The binder covered a patch of N-acetylglutamate synthase where loops border a set of strands rich in aromatic side chains. The loops offered exposed backbone and several charged groups, while the strands mixed hydrophobic surface with polar residues.

Target sequence: MARSLDGLVLAPVADQAPGQVGTRTRFTYHEKDGEIWAEYTGGDVVRGHLVGTREGDRLDFRYVQLKEDGTTSSGHCVSTVVELPDGRVRLEESWEWESQAGSGTSVVEQVTAHEH

Starting minibinder, 93 residues: MSEEERRRRSRYGFGELLDEADDLKGLARRHPELREKILKALVEKAKRLFTPEEIAEDVEFYEEFFRRNGGMVGPSALVKELLERLREYARRQ

The predicted pose of the binder on its target:
């Protein structure tokens, strides 16, 4: 089982081509007794929160966020926890909106020491 | 392109420009009168750092990226406007 998420800061992995995709999106994760939650902000999200459970290396959570235009959105995500060879944590996410149409996948990884 | 040029480009690339726009979105929201000045400054910075061809390529990449991955966290309004302005600039070149 991969390490605890408690206190980890994760950011999107979006480098798909030459020229790094840089975002200020950051997720601060917490974990206790199989419960997980996080706070996040970045892009069009002014304030985001998620809460859910962890069983092994599987996360199952709901998220809610306040957007720049004052509207809110919410959804459901199932993530797989992966420990990278360098010891950092990676989350492979499968998300689906519940407040609107749409679904997709994404990857976030623990930020490096240079990014602290 | 030399290896040195690639390293300098990687250190500050188009993504860093978009991060700067994201850093300024709060200021632009609180002070709408500054929004135009901010966007013009970021466009001029892009013109200084990148060729029109590089701008066109990066704008297309990021617009497509946000379209495909515009799920949980999307681009800010300021980033969207910056990309639109840079697209128009590059198109006219």

At the start, binder helix 1 placed D19 and D23 against the target loop spanning G22 to R24, and helix 3 rested F61, Y62 and F65 on the stretch from target Q16 to V21. In the binder loop that followed, M72 met target F27, Y63 and W95, while binder V73 and G74 lay by target G42 to V45.

All structures and binding effects described here, however plausible, were computed rather than measured. Each mutant was made from, and compared with, the working design, meaning the best design up to that point.

## Mutant 1: G74->S

The edit G74->S, in the binder loop, improved predicted binding. Glycine had hydrogen-bonded to target D44 through its backbone alone. Serine kept the backbone pairing and bonded to D44 through its side chain, plausibly because a small hydroxyl suits an acidic neighbour.

The binder also shifted, bringing its F61 onto target A14 and drawing its V73 away from target Y40 and G42, so the gain may not have been purely local. This mutant became the working design.

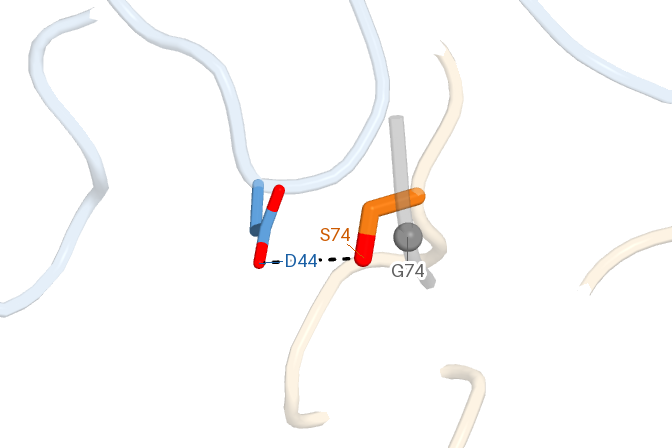
G74->S beside target D44, with the old side chain in gray, the new one in orange and the target in blue. Here and below, any dashes link polar atoms that lie close in one sampled model; the discussion ignores those that don't recur across predictions.

## Mutant 2: R87->K

Predicted binding was essentially unchanged by R87->K in helix 4. Neither residue made a lasting contact with the target, and the swap preserved the positive charge. The edit was not kept.

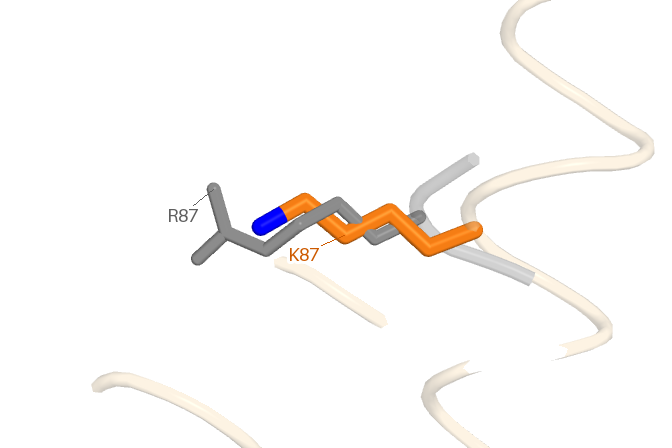
R87->K, with no target residue near enough to be drawn.

## Mutant 3: R68->M and S76->R

Together, R68->M in helix 3 and S76->R in the loop had a strongly negative predicted effect. Binder R68 had formed a salt bridge with target D15, and S76 had sat against target G43. The mutant could not be placed reliably on the target, so its contacts were unknown. Losing the charge pair or crowding the target loop could each have been responsible, and both edits were dropped.

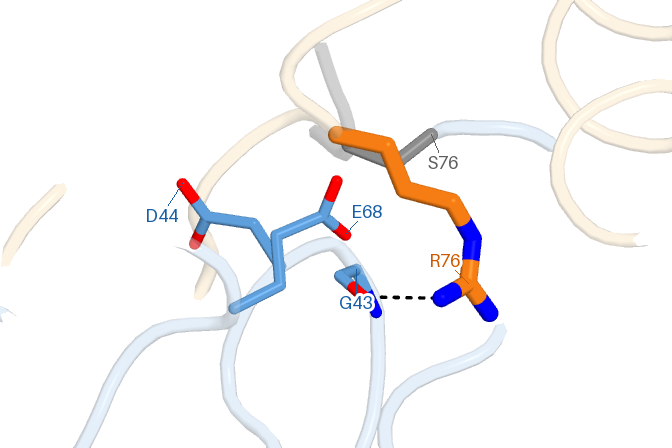
S76->R with target G43, D44 and E68.

## Mutant 4: V73->E and S76->Q

With the loop edits V73->E and S76->Q, predicted affinity decreased sharply. Valine had leaned on target P12 and F27, whereas glutamate hydrogen-bonded to target T25. Binder position 76 moved from target G43 to D44, and binder D19 lost its bond to the target T23 backbone.

A charged group was probably a poor substitute on a hydrophobic patch, although the larger residue at 76 may have shared the blame. Neither edit was retained.

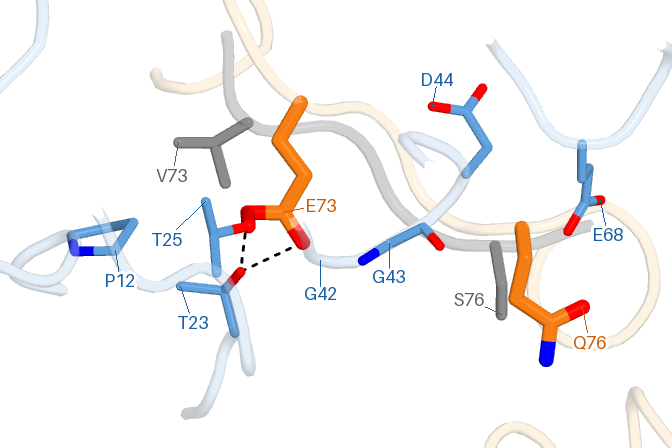
V73->E and S76->Q among target residues including P12, T25, G43 and D44.

## Mutant 5: G71->H

With G71->H in the loop, predicted binding was reduced. Histidine preserved glycine's backbone bond to target Q65, lay against target Y63, W95 and W97, and hydrogen-bonded to target E93, W95 and S106. Elsewhere, binder Y62 lost its hold on target G22.

Richer local contacts thus did not bring a better prediction. The ring may have altered how the binder sat, or the loop may have needed glycine's backbone freedom. G71 stayed.

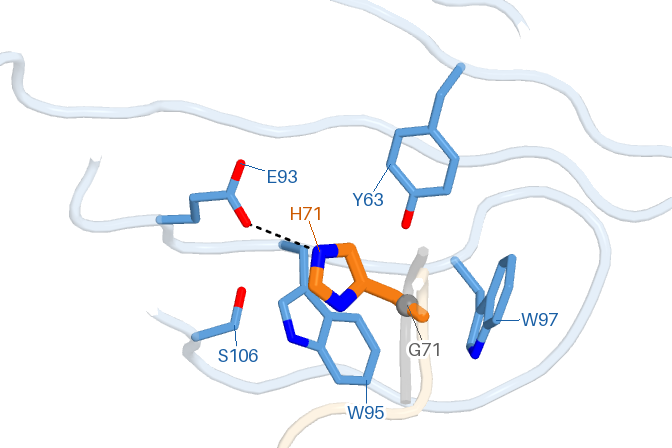
G71->H with target Y63, E93, W95, W97 and S106.

## Mutant 6: F66->Y

The predicted effect of F66->Y in helix 3 was positive. Phenylalanine had made no consistent contact, but tyrosine hydrogen-bonded to the backbone of target G22. Glycine leaves its backbone accessible, which likely suited the added hydroxyl.

Binder Y62 gave up its own bond to that backbone, while binder G15 gained one and Y12 settled against target P18 and V21. Y66 joined S74 in the working design.

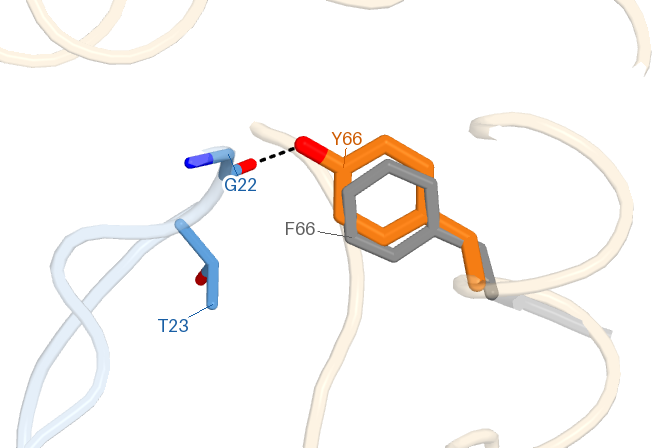
F66->Y next to target G22 and T23.

## Mutant 7: S10->V and Y12->R

Combining S10->V and Y12->R in helix 1 increased predicted affinity. Position 10 stayed out of the interface. Arginine covered target P18 and V21 as tyrosine had, and added a hydrogen bond to the P18 backbone. Binder K80 also gained a salt bridge with target D44.

Arginine can lay its carbon chain on a hydrophobic surface while its tip donates hydrogen bonds. That made it the likelier contributor, but this mutant did not separate the edits. Both were carried forward.

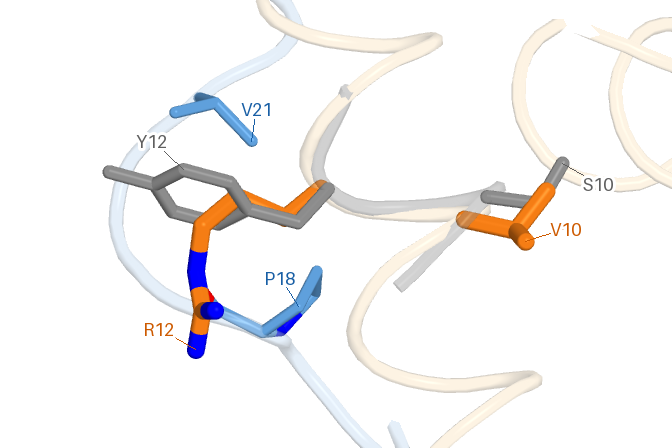
Y12->R and S10->V, with target P18 and V21.

## Mutant 8: Y62->E

Y62->E in helix 3 greatly reduced predicted binding. Tyrosine had rested on target G22, while glutamate only grazed target Q20. Helix 1 loosened too, as binder R12 left target V21 and binder D19 lost its bond to the G22 backbone. The broad ring probably helped seat this target loop in a way that a flexible acid could not, and Y62 was retained.

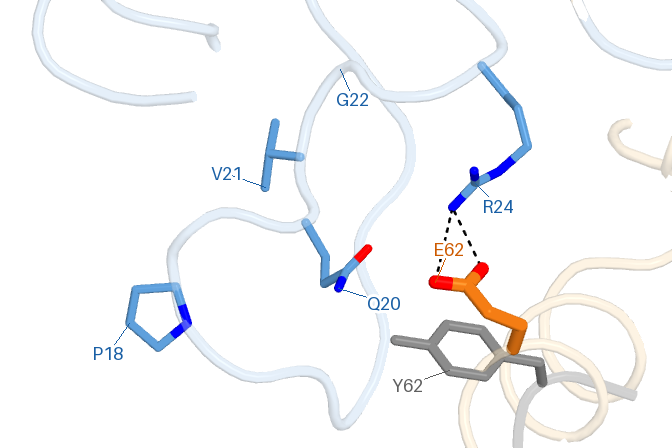
Y62->E with target P18, Q20, V21, G22 and R24.

## Mutant 9: R67->S

After R67->S in helix 3, predicted affinity decreased. Arginine had only brushed target W95, and serine had no regular partner. So small a change in contacts did not explain the result. The working design kept R67.

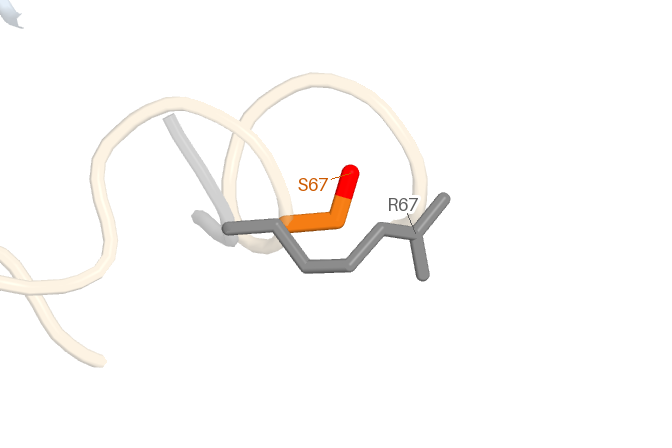
R67->S, with no target residue within drawing range.

## Mutant 10: R12->M

The helix 1 edit R12->M had a large negative predicted effect. Methionine kept neither arginine's contacts with target P18 and V21 nor its bond to the P18 backbone, and binder R8 also came away from P18. This single edit suggested that a long, flexible chain was not enough, and that arginine's polar tip helped anchor it. The edit was discarded.

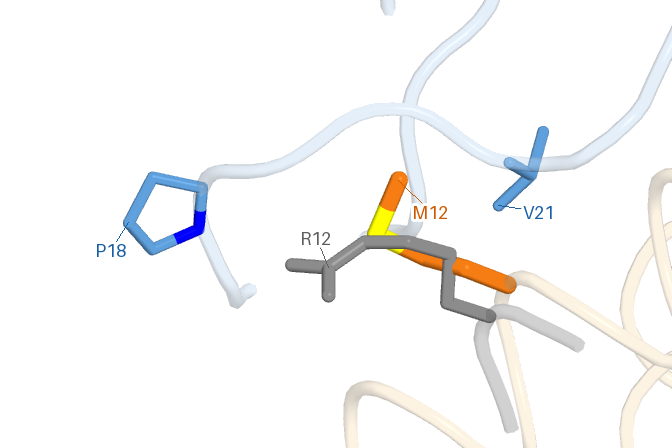
R12->M beside target P18 and V21.

## Mutant 11: M72->K and S74->G

When M72->K was paired with the reversion S74->G, predicted binding was reduced. In the binder loop, methionine had nestled among target F27, Y40, F61, Y63 and C77. Of these, lysine retained F27 and Y63, and it added a salt bridge to target E93 and a backbone bond to target Q65. Glycine again held target D44 through backbone alone.

The salt bridge may have partly offset poorer filling of the pocket, but the loss of the serine hydroxyl obscured lysine's own effect. Neither edit was adopted.

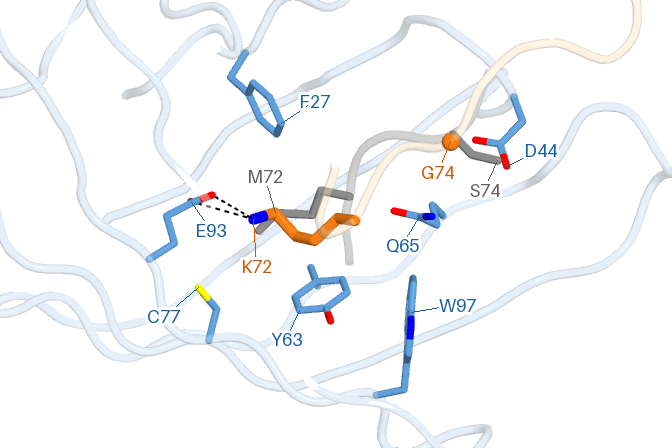
M72->K and S74->G with target residues including F27, D44, Y63 and E93.

## Mutant 12: R11->I

R11->I in helix 1 caused a steep decrease in predicted affinity. Arginine had no persistent target contact, and isoleucine only just reached target A17. However, binder R12 lost target V21, and binder D19 and Y66 each lost an interaction with target G22. The cost was probably indirect, perhaps because a branched hydrophobic residue changed how the helix sat. R11 remained.

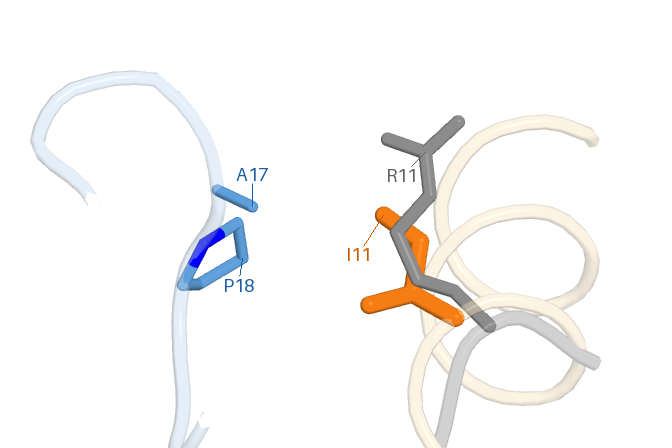
R11->I near target A17 and P18.

## Mutant 13: G71->M

For G71->M in the loop, the predicted effect was strongly negative. Methionine kept the backbone bond to target Q65 and reached target Y63 and W95, but binder R8, R12 and D19 lost contacts with target P18, V21 and G22, respectively.

As with histidine, gains on the strands came with losses along the target loop, suggesting that bulk here disturbed the wider fit. Glycine was kept.

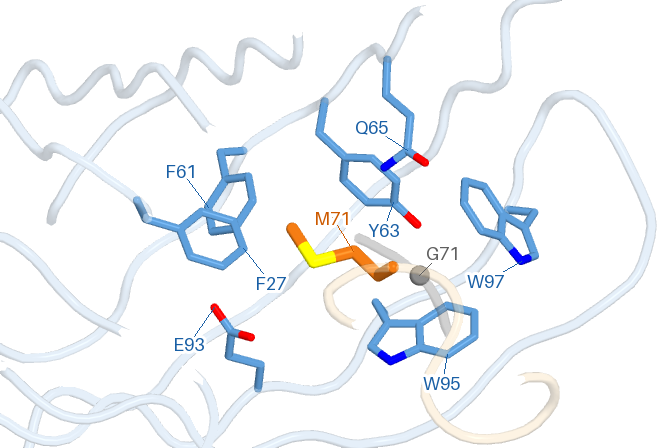
G71->M among target residues including Y63, Q65 and W95.

## Mutant 14: R12->K and E16->F

The helix 1 pair R12->K and E16->F reduced predicted binding. Lysine did not reproduce arginine's hold on target P18 and V21, and phenylalanine lost glutamate's faint contact with V21. Positive charge alone seemed insufficient at position 12, though the edit at 16 could also have mattered. Both were set aside.

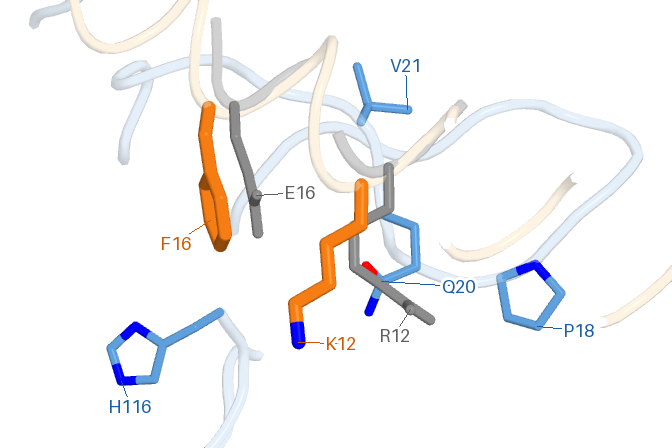
R12->K and E16->F with target P18, Q20, V21 and H116.

## Mutant 15: R12->Y and R48->E

With R12->Y in helix 1 and R48->E in helix 2, predicted affinity decreased greatly. Tyrosine had touched target P18 and V21 in an earlier design, but here it replaced none of arginine's contacts with them. Position 48 lay outside the interface before and after. Losing R12 was a plausible cause, although an indirect effect of the charge reversal could not be excluded. The working design stood.

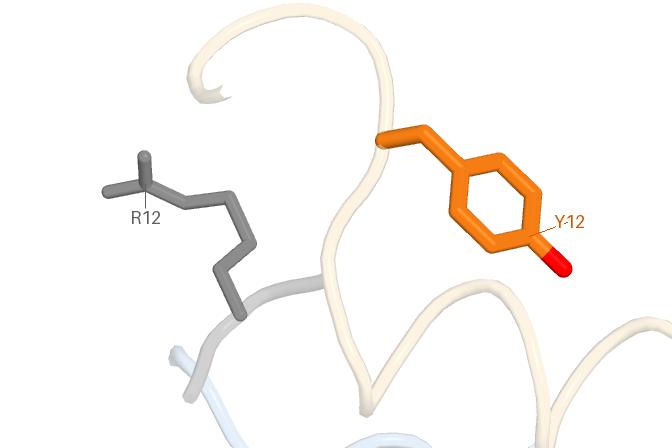
R12->Y, with the old binder laid onto the new pose and no target residue close enough to be drawn.

## Mutant 16: M72->I

After M72->I in the loop, predicted binding was much reduced. Isoleucine touched target F27 and S106, giving up methionine's contacts with target Y40, F61, Y63 and C77. Both residues are hydrophobic, so shape was the likely difference: isoleucine branches near the backbone and has less reach. The edit was not taken up.

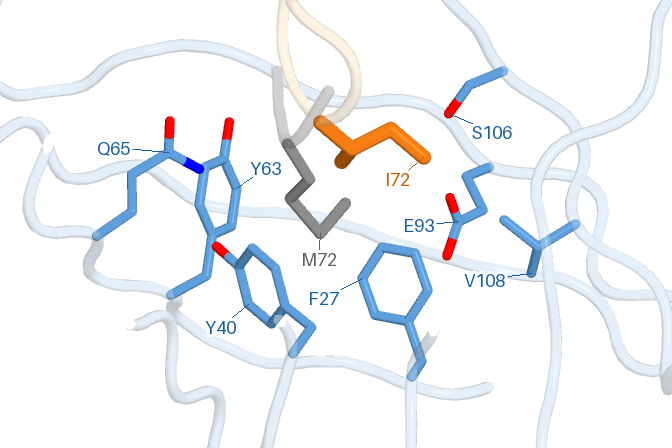
M72->I among target residues including F27, Y40, Y63 and S106.

## What the target wants from a binder

The best design overall was mutant 7, carrying S10->V, Y12->R, F66->Y and G74->S. Its predicted binding was greatly improved over the start, and its interface was modelled with confidence.

Final sequence: MSEEERRRRVRRGFGELLDEADDLKGLARRHPELREKILKALVEKAKRLFTPEEIAEDVEFYEEFYRRNGGMVSPSALVKELLERLREYARRQ

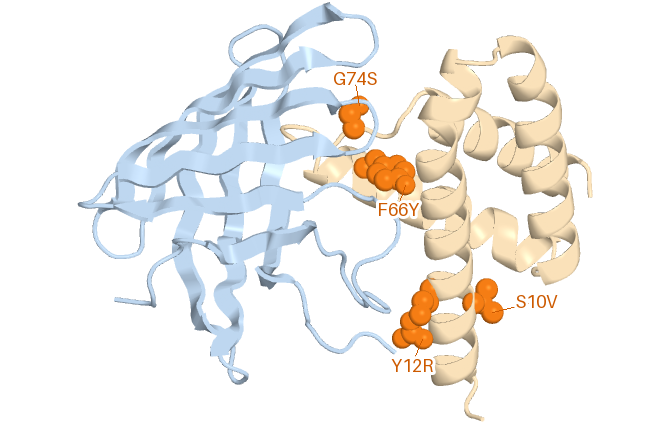
The whole final complex, with the target in pale blue, the binder in pale orange and the side chains that differ from the start as orange spheres.

Along the target loop from P18 to R24, the predictions favored side chains that cover the surface or bond to its backbone. In the binder, these were arginine at 12, an aromatic ring at 62 and tyrosine at 66. In the binder loop, they favored slender methionine at 72 for the target's aromatic pocket, serine at 74 for target D44, and glycine at 71.

Support for the binder's hydrophobic V73, small S76 and positively charged R68 came only from paired edits. Binder D19, D23, F65 and K80 also formed part of the final interface, but were never varied.

The predictions argued against bulk at binder position 71, a branched side chain at 72, an acid at 62 and replacement of R12. They also disfavored R11->I and R67->S, although those sites hardly met the target. A new local contact was a poor guide when it came at the expense of the binder's hold around target P18 to G22.